The starting design was a nanobody modelled against a histidine phosphatase family protein from Planctomycetota. It sat on a positively charged patch, mainly through CDR2 and nearby framework residues. The structures and binding effects described here all came from computer prediction, with no laboratory testing.

Target sequence: MIEVMLIRPGSTTFDEEGRIKGALDIPLSLQGEAQSAALAEELASQQLDCLYVAPCDSAAQSASKISKLNGCRTKVLECLRNVDHGLWQGKLVADVKRCQPKVYRQFQEHPTDVCPPEGETVKEAYERITSAIERIRRKHRGGRIGMLVPQPMNAVVRVALVGGSLGDLWQSELDFGTFEVLKVSADTAAPVSELSSLPS

Starting nanobody: EVQLVESGGGLVQPGGSLRLSCAASGFDIELYEMAWFRQAPGKEREFVAESEDPDFKAYGASVVGRFTMSRDDSKNTVYLQMNSLRAEDTAVYYCAAVDIDNPDDKFSYWGQGTLVTVSS

Computed backbone of the complex, before any changes:
């Protein structure tokens, strides 16, 4: 058994404007700075073996605030990079919903069936982290770690850790600068999920 | 006898580059998680980089985007390419290893280190 604190970084200006960020590297907004500072205070007393961090500015800035108060070692993992939404990146979600309602609904209801032009599928993003998740479970058996990952990659990581469904990827179950505590089996077998059961 | 030997350290100007090497003997690096750490005078030892396989490469926040870890299996050697060097990168750099099949989070083998000095 391993405990994973799945953490969403503070907001960026793209998040506040309702723009698709994907793999674009947008730093924290002023509000995101405040959210991340509050998050760091909340996590200061948590015992963390390690904080794994997505390789983007908002995640790095949030992680820096956390590690400064908590003292935990941080590790930036390239495989935690956000889902590349390709040519969707920079567009307003509201414009996609209005101008391309079928595409919007397909991503909302069947995200695994959609590949943004010049981007990657959520299945591809899931596949690039499976071996890393397995190694993390082995390395931190009986411990507690943080994983600081922006949405929608946050949902993909959640599914890789505990299984289940992605939910509506236009939304997020986690608010900016918050976390969810997951109890994760130390077994190497991947949990059952909508991503693990799909044909490649 | 297990041994890790670092080399390639030296004096470099800010903005410059260096490539460090760590030659391993007595074990096959393919079976190990290999890592780089550094320690500046008066500071705690800091994680720099690690590599277990193509999908698990991790970097410390202070070096990500500037440093790249790699390996050459035919020479049983790992490398650290350090670009855009800053004065804050001045430290003794250590190579470390732990057996992939060992669940212990502690690195079992350490080199003696190589000094990198970044100054104008």
């Amino acid at each position: 058994m391993i405990e994973v604190m799945l953490i969403r970084p503070g907001s960026t200006t793209f998040d506040e404007e309702g723009r698709i960020k994907g793999a674009l590297d947008i730093p924290l907004s002023l509000q995101g700075e405040a959210q991340s500072a509050a998050l760091a205070e909340e996590l200061a007393s948590q015992q963390l073996d390690c904080l794994y961090v997505a390789p983007c500015d908002s995640a790095a800035q949030s992680a820096s605030k956390i590690s400064k108060l908590n003292g935990c070692r941080t590790k930036v993992l390239e495989c935690l990079r956000n889902v590349d939404h390709g040519l969707w990146q920079g567009k307003l979600v509201a414009d996609v919903k209005r101008c391309q309602p079928k595409v919007y609904r397909q991503f909302q209801e069947h995200p695994t069936d959609v590949c943004p032009p010049e981007g990657e599928t959520v299945k591809e993003a899931y596949e690039r982290i499976t071996s890393a998740i397995e190694r993390i479970r082995r390395k931190h058996r009986g411990g507690r770690i943080g994983m600081l990952v922006p949405q929608p990659m946050n949902a993909v990581v959640r599914v890789a850790l505990v299984g289940g469904s992605l939910g509506d990827l236009w939304q997020s179950e986690l608010d900016f600068g918050t976390f969810e505590v997951l109890k994760v089996s130390a077994d190497t077998a991947a949990p059952v999920s909508e991503l693990s059961s799909l044909p490649s | 006898e297990v041994q890790l030997v670092e080399s390639g350290g030296g004096l470099v100007q800010p903005g410059g580059s260096l490539r460090l090497s760590c030659a391993a003997s007595g074990f096959d690096i393919e079976l190990y998680e290999m890592a780089w750490f550094r320690q500046a005078p008066g500071k705690e030892r800091e994680f720099v980089a690690e590599s277990e396989d193509p999908d698990f490469k991790a970097y410390g926040a202070s070096v990500v985007g500037r440093f790249t870890m790699s390996r050459d299996d035919s020479k049983n050697t790992v490398y650290l390419q350090m670009n855009s060097l800053r004065a804050e990168d001045t430290a003794v750099y250590y190579c470390a290893a732990v057996d992939i099949d060992n669940p212990d989070d502690k690195f079992s083998y350490w080199g003696q280190g190589t000094l990198v000095t970044v100054s104008s």

With each chain numbered sequentially, binder E33 in CDR1 formed a salt bridge with target K139. In CDR2, E50 paired with target K75 and K139, and E52 and D53 with R135. Binder F56 nestled against target L77 and the helical residues A132, R135 and I136. Along a target strand, binder A58 touched K75, while Y59 made a backbone-to-backbone hydrogen bond with V76. Framework F47 rested on target R73 and K75, and V64 on V76. Each candidate was built on the best design so far, called the template.

The first candidate, A58→M in CDR2, had far lower predicted affinity than the template. The alanine had fitted against target K75, and with methionine no reliable pose emerged. The longer side chain may have lacked room beside the strand.

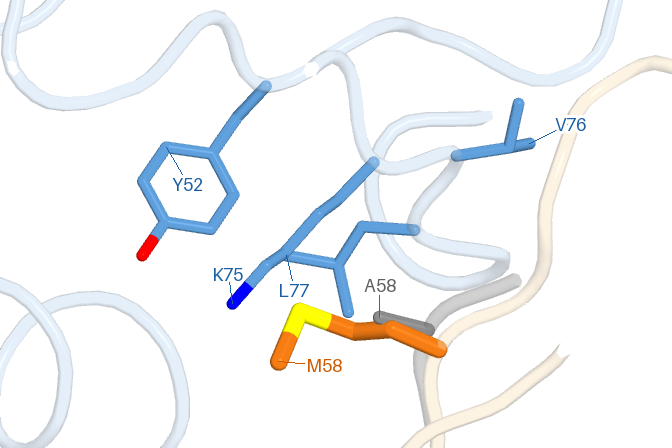
A58→M near target Y52, K75, V76 and L77, with the old side chain gray, the new one orange and target residues blue. The close-ups each come from a single predicted structure, whose polar contacts are dashed; a bond that most other predictions lack is treated as absent in the text.

Y59→D, also in CDR2, made the binder much less sticky in the model. The tyrosine's backbone had bonded to target V76, and the variant could not be placed with confidence. Aspartate has the same backbone, so that bond alone does not explain the loss; the ring may have supported the local shape.

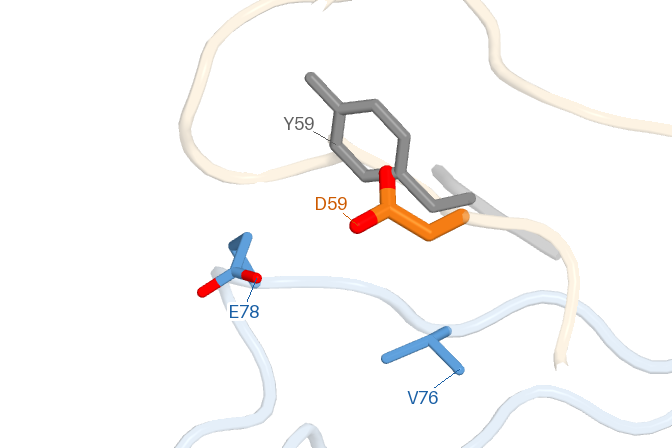
Y59→D laid onto the template's pose, near target V76 and E78.

With P103→N in CDR3, the target was predicted to be engaged about as well as by the template. Proline had grazed target R138 and K139, whereas asparagine hydrogen-bonded to the R138 backbone and leaned on K139. These contacts brought no clear benefit, and the swap was dropped.

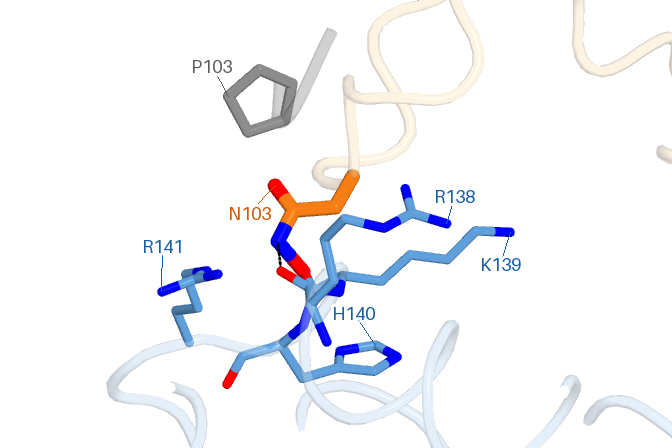
P103→N near target R138, K139, H140 and R141, with the old binder laid onto the new pose.

For F56→K in CDR2, computed affinity fell far below the template's. The ring had covered target L77, A132, R135 and I136, and the lysine variant found no convincing pose. A positive charge probably suited neither this largely nonpolar spot nor the neighbouring arginine.

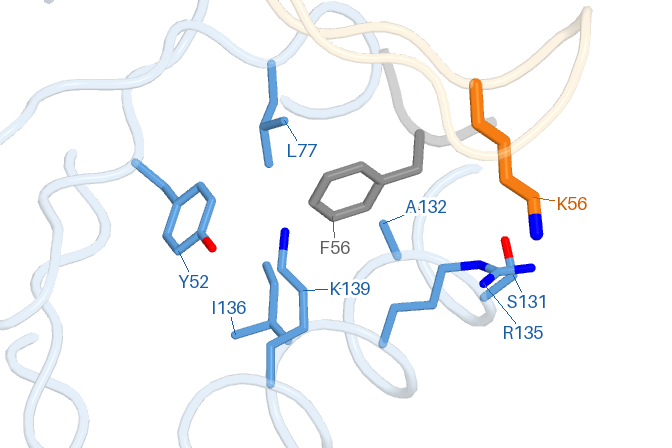
F56→K laid onto the template's pose, near target L77, A132, R135 and I136.

E52→I in CDR2 rendered the binder stickier in the prediction, and this candidate became the template. Isoleucine gave up the salt bridge to target R135 but still lay against it. Binder D53 now packed against R135 while F56 lost touch with it, and D105 in CDR3 gained a salt bridge to target R73. With D53 already pairing with R135, the glutamate may have been a redundant charge that was costly to bury.

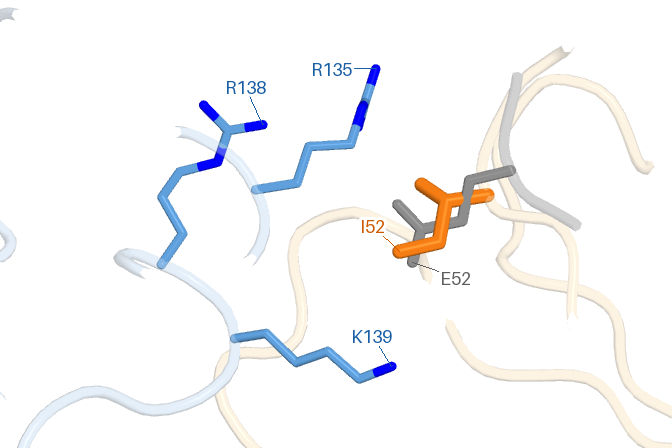
E52→I near target R135, R138 and K139.

With E50→Q in CDR2, modelled engagement was far worse than the template's. Glutamate had lain along target K75 and formed salt bridges with it and K139; glutamine yielded no dependable pose. The side chains are nearly the same shape, which points to the negative charge as the essential feature.

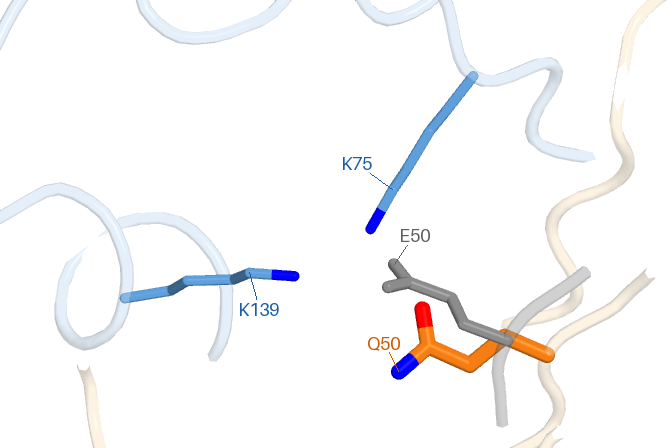
E50→Q near target K75 and K139.

A candidate combining F56→L, K57→R and Y59→R in CDR2 with I100→T in CDR3 had much lower predicted affinity. In the template, F56 had covered target L77, A132 and I136, and Y59 had bonded to V76 and rested on E78, while K57 and I100 only brushed the target. The pose became uncertain. Losing both aromatic rings was a plausible cause, though no swap was isolated.

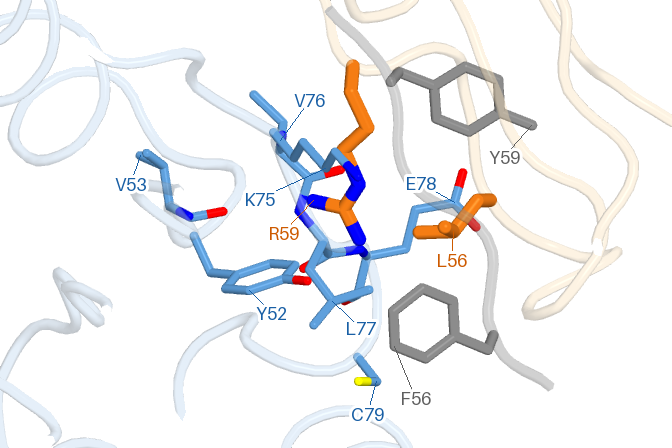
F56→L and Y59→R laid onto the template's pose, near target K75, V76, L77 and E78.

Together, E33→D, F56→L, A58→H and I100→R left the binder far less sticky by the model's estimate. No trustworthy pose remained to show the fate of E33's salt bridge with target K139, F56's nonpolar contacts or A58's fit against K75 and L77. The changes at 56 and 58 were suspects, since single swaps there had already fared badly.

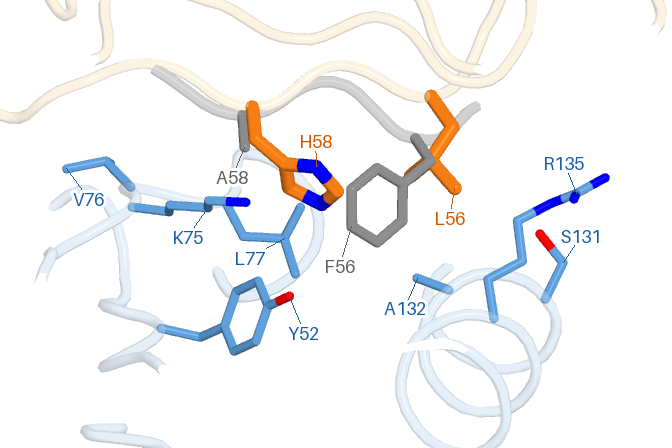
F56→L and A58→H laid onto the template's pose, near target K75, L77, A132 and R135.

With E33→W, D53→K, A58→V and I100→W in place, the target was predicted to be engaged far more poorly, again without a settled pose. The candidate removed the acids that had paired with target K139 and R135, put a positive charge in place of one, and enlarged position 58. Any of these could have contributed.

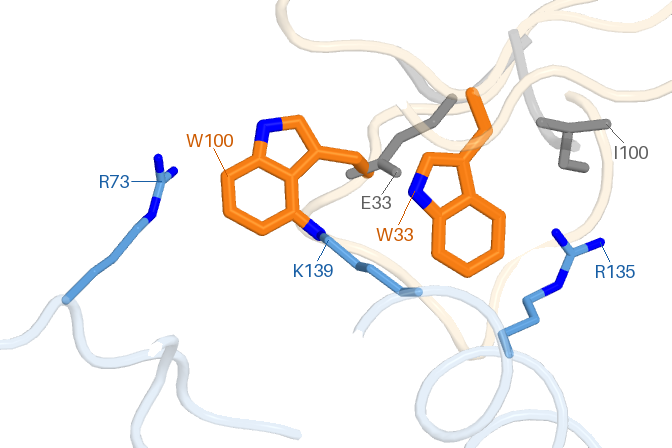
E33→W and I100→W near target R73, R135 and K139.

K57→S in CDR2 had a computed affinity similar to the template's and was not kept. Both side chains merely skimmed target V76, L77 and E78, suggesting that this position contributed little. Nearby, binder D53 traded its R135 contacts for a hydrogen bond to target S131, and F56 shifted from I136 toward C79.

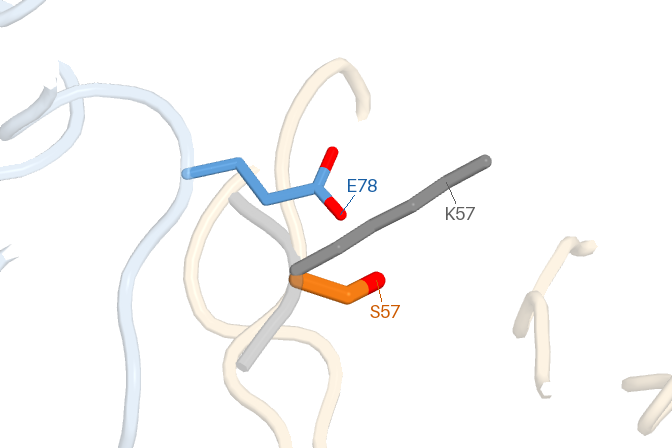
K57→S near target E78.

I100→K in CDR3 made the binder no more or less sticky in the model, so the template stood. Isoleucine had only grazed target R135, and lysine made no lasting contact. The added charge probably stayed clear of the basic patch.

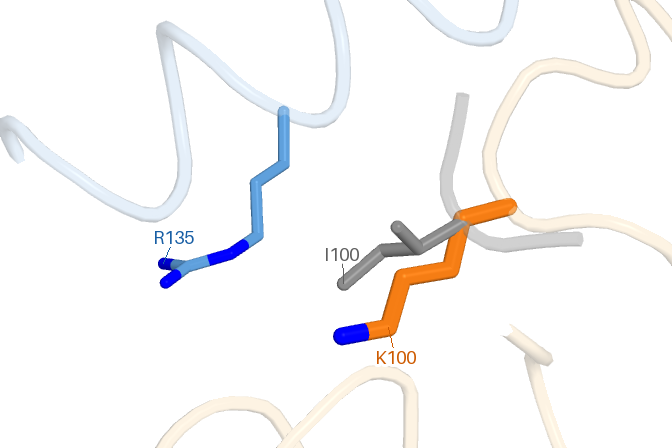
I100→K near target R135.

With I52→G, predicted engagement roughly matched the template's, and isoleucine stayed. Glycine hardly reached target R135, but binder E33 gained a salt bridge to that arginine, F56 regained contact with it, and D53 bonded to target S131. Lost were D105's bridge to R73 and the packing of E50 on K75 and D53 on R135. The earlier gain at 52 may therefore have owed more to removing glutamate than to adding nonpolar bulk.

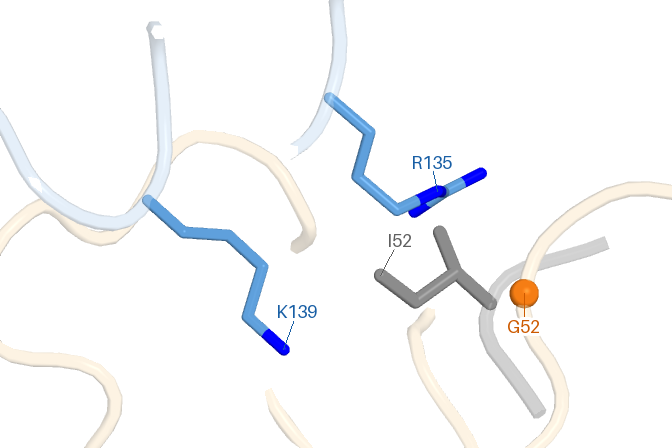
I52→G near target R135 and K139.

E33→D alone, in CDR1, raised predicted affinity and was carried into the template. The shorter acid kept the salt bridge to target K139. Framework F37 came to rest on target R73 and binder D101 paired with R138, while Y59 lost contact with E78. Keeping the charge on a shorter side chain may have let the binder seat more favorably.

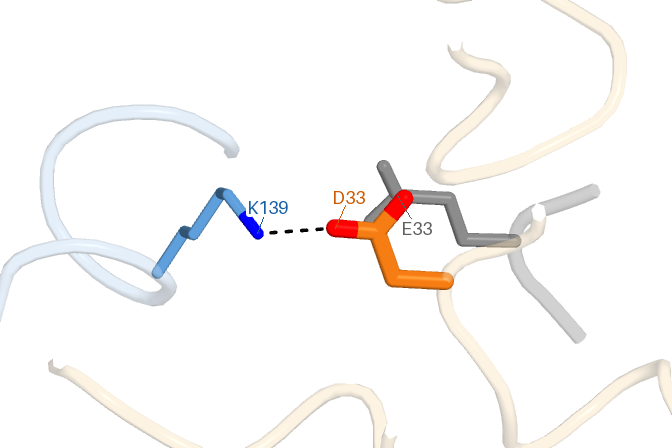
E33→D near target K139.

S108→T in CDR3 left the modelled stickiness essentially unchanged and was not adopted. Neither residue held a contact with the target, so the extra methyl group apparently had nothing to act on.

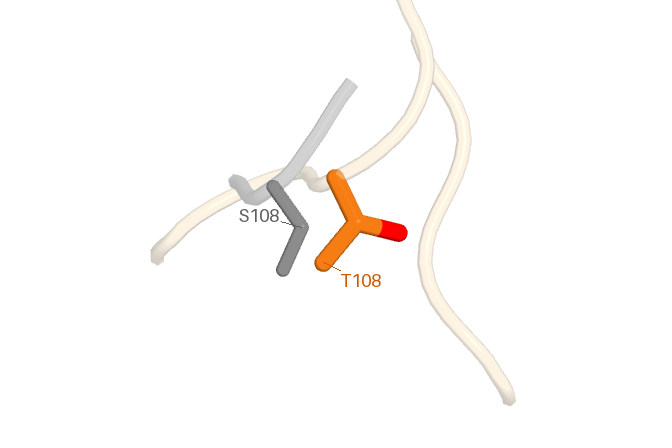
S108→T, with no target residue close enough to be drawn.

With F56→L, A58→G, I100→L and D105→K in place, computed engagement was far worse than the template's. Leucine 56 kept target A132 and R135 but lost L77 and I136. Glycine 58 barely reached L77, where alanine had packed, and position 100 lost its faint contacts. Binder D105 had paired with target R73, K75 and K139; lysine instead bridged to D49, leaned on H140 and bonded to the R141 backbone. Reversed charge and thinner packing were both plausible causes, and could not be separated.

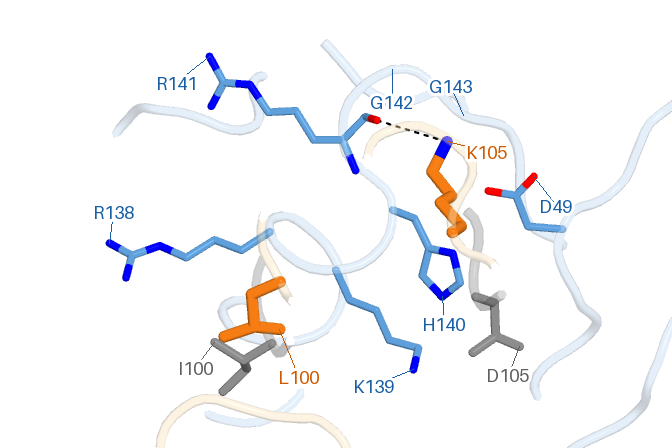
D105→K and I100→L near target D49, R138, K139, H140 and R141.

The candidate carrying I52→L, I100→R, D101→S and S108→T had higher predicted affinity and became the template. Leucine 52 lay against target K139, where isoleucine had touched both R135 and K139. Serine 101 gave up the salt bridge to target R138, and neither R100 nor T108 made a stable contact. The contacts did not explain the gain, and no single swap could be credited.

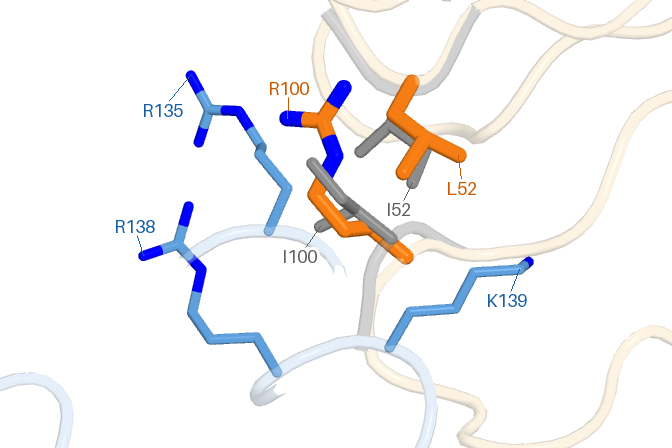
I52→L and I100→R near target R135, R138 and K139.

That candidate was the best overall, with a confidently modelled interface and far better predicted binding than the start. It carried E33→D, E52→L, I100→R, D101→S and S108→T.

Final nanobody: EVQLVESGGGLVQPGGSLRLSCAASGFDIELYDMAWFRQAPGKEREFVAESLDPDFKAYGASVVGRFTMSRDDSKNTVYLQMNSLRAEDTAVYYCAAVDRSNPDDKFTYWGQGTLVTVSS

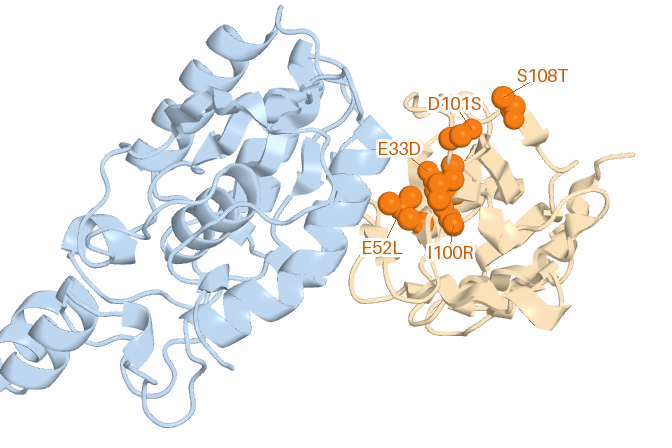
The final complex, with the target pale blue, the binder pale orange and side chains that differ from the start as orange spheres.

Overall, the predictions favored acidic side chains facing the target's basic patch. Binder E50 between K75 and K139 had the clearest support, and aspartate outdid glutamate at 33, opposite K139. The best design also retained D53 against target R135 and D105 against R73, K75 and K139, though neither was swapped alone. Not every salt bridge was needed: position 52 did better uncharged, and the best design lacked the acid at 101.

Around these charges, the predictions favored F56 on target L77 and the helix, a small alanine at 58, and Y59 beside V76. Framework F37, F47 and V64 added packing but were never varied. Positions 57, 100, 103 and 108 tolerated the single swaps tried. The changes to avoid were neutralizing E50, putting charge at 56 or 59, and enlarging 58. Leucine at 56 and lysine at 53 or 105 also looked risky, although they appeared only alongside other swaps.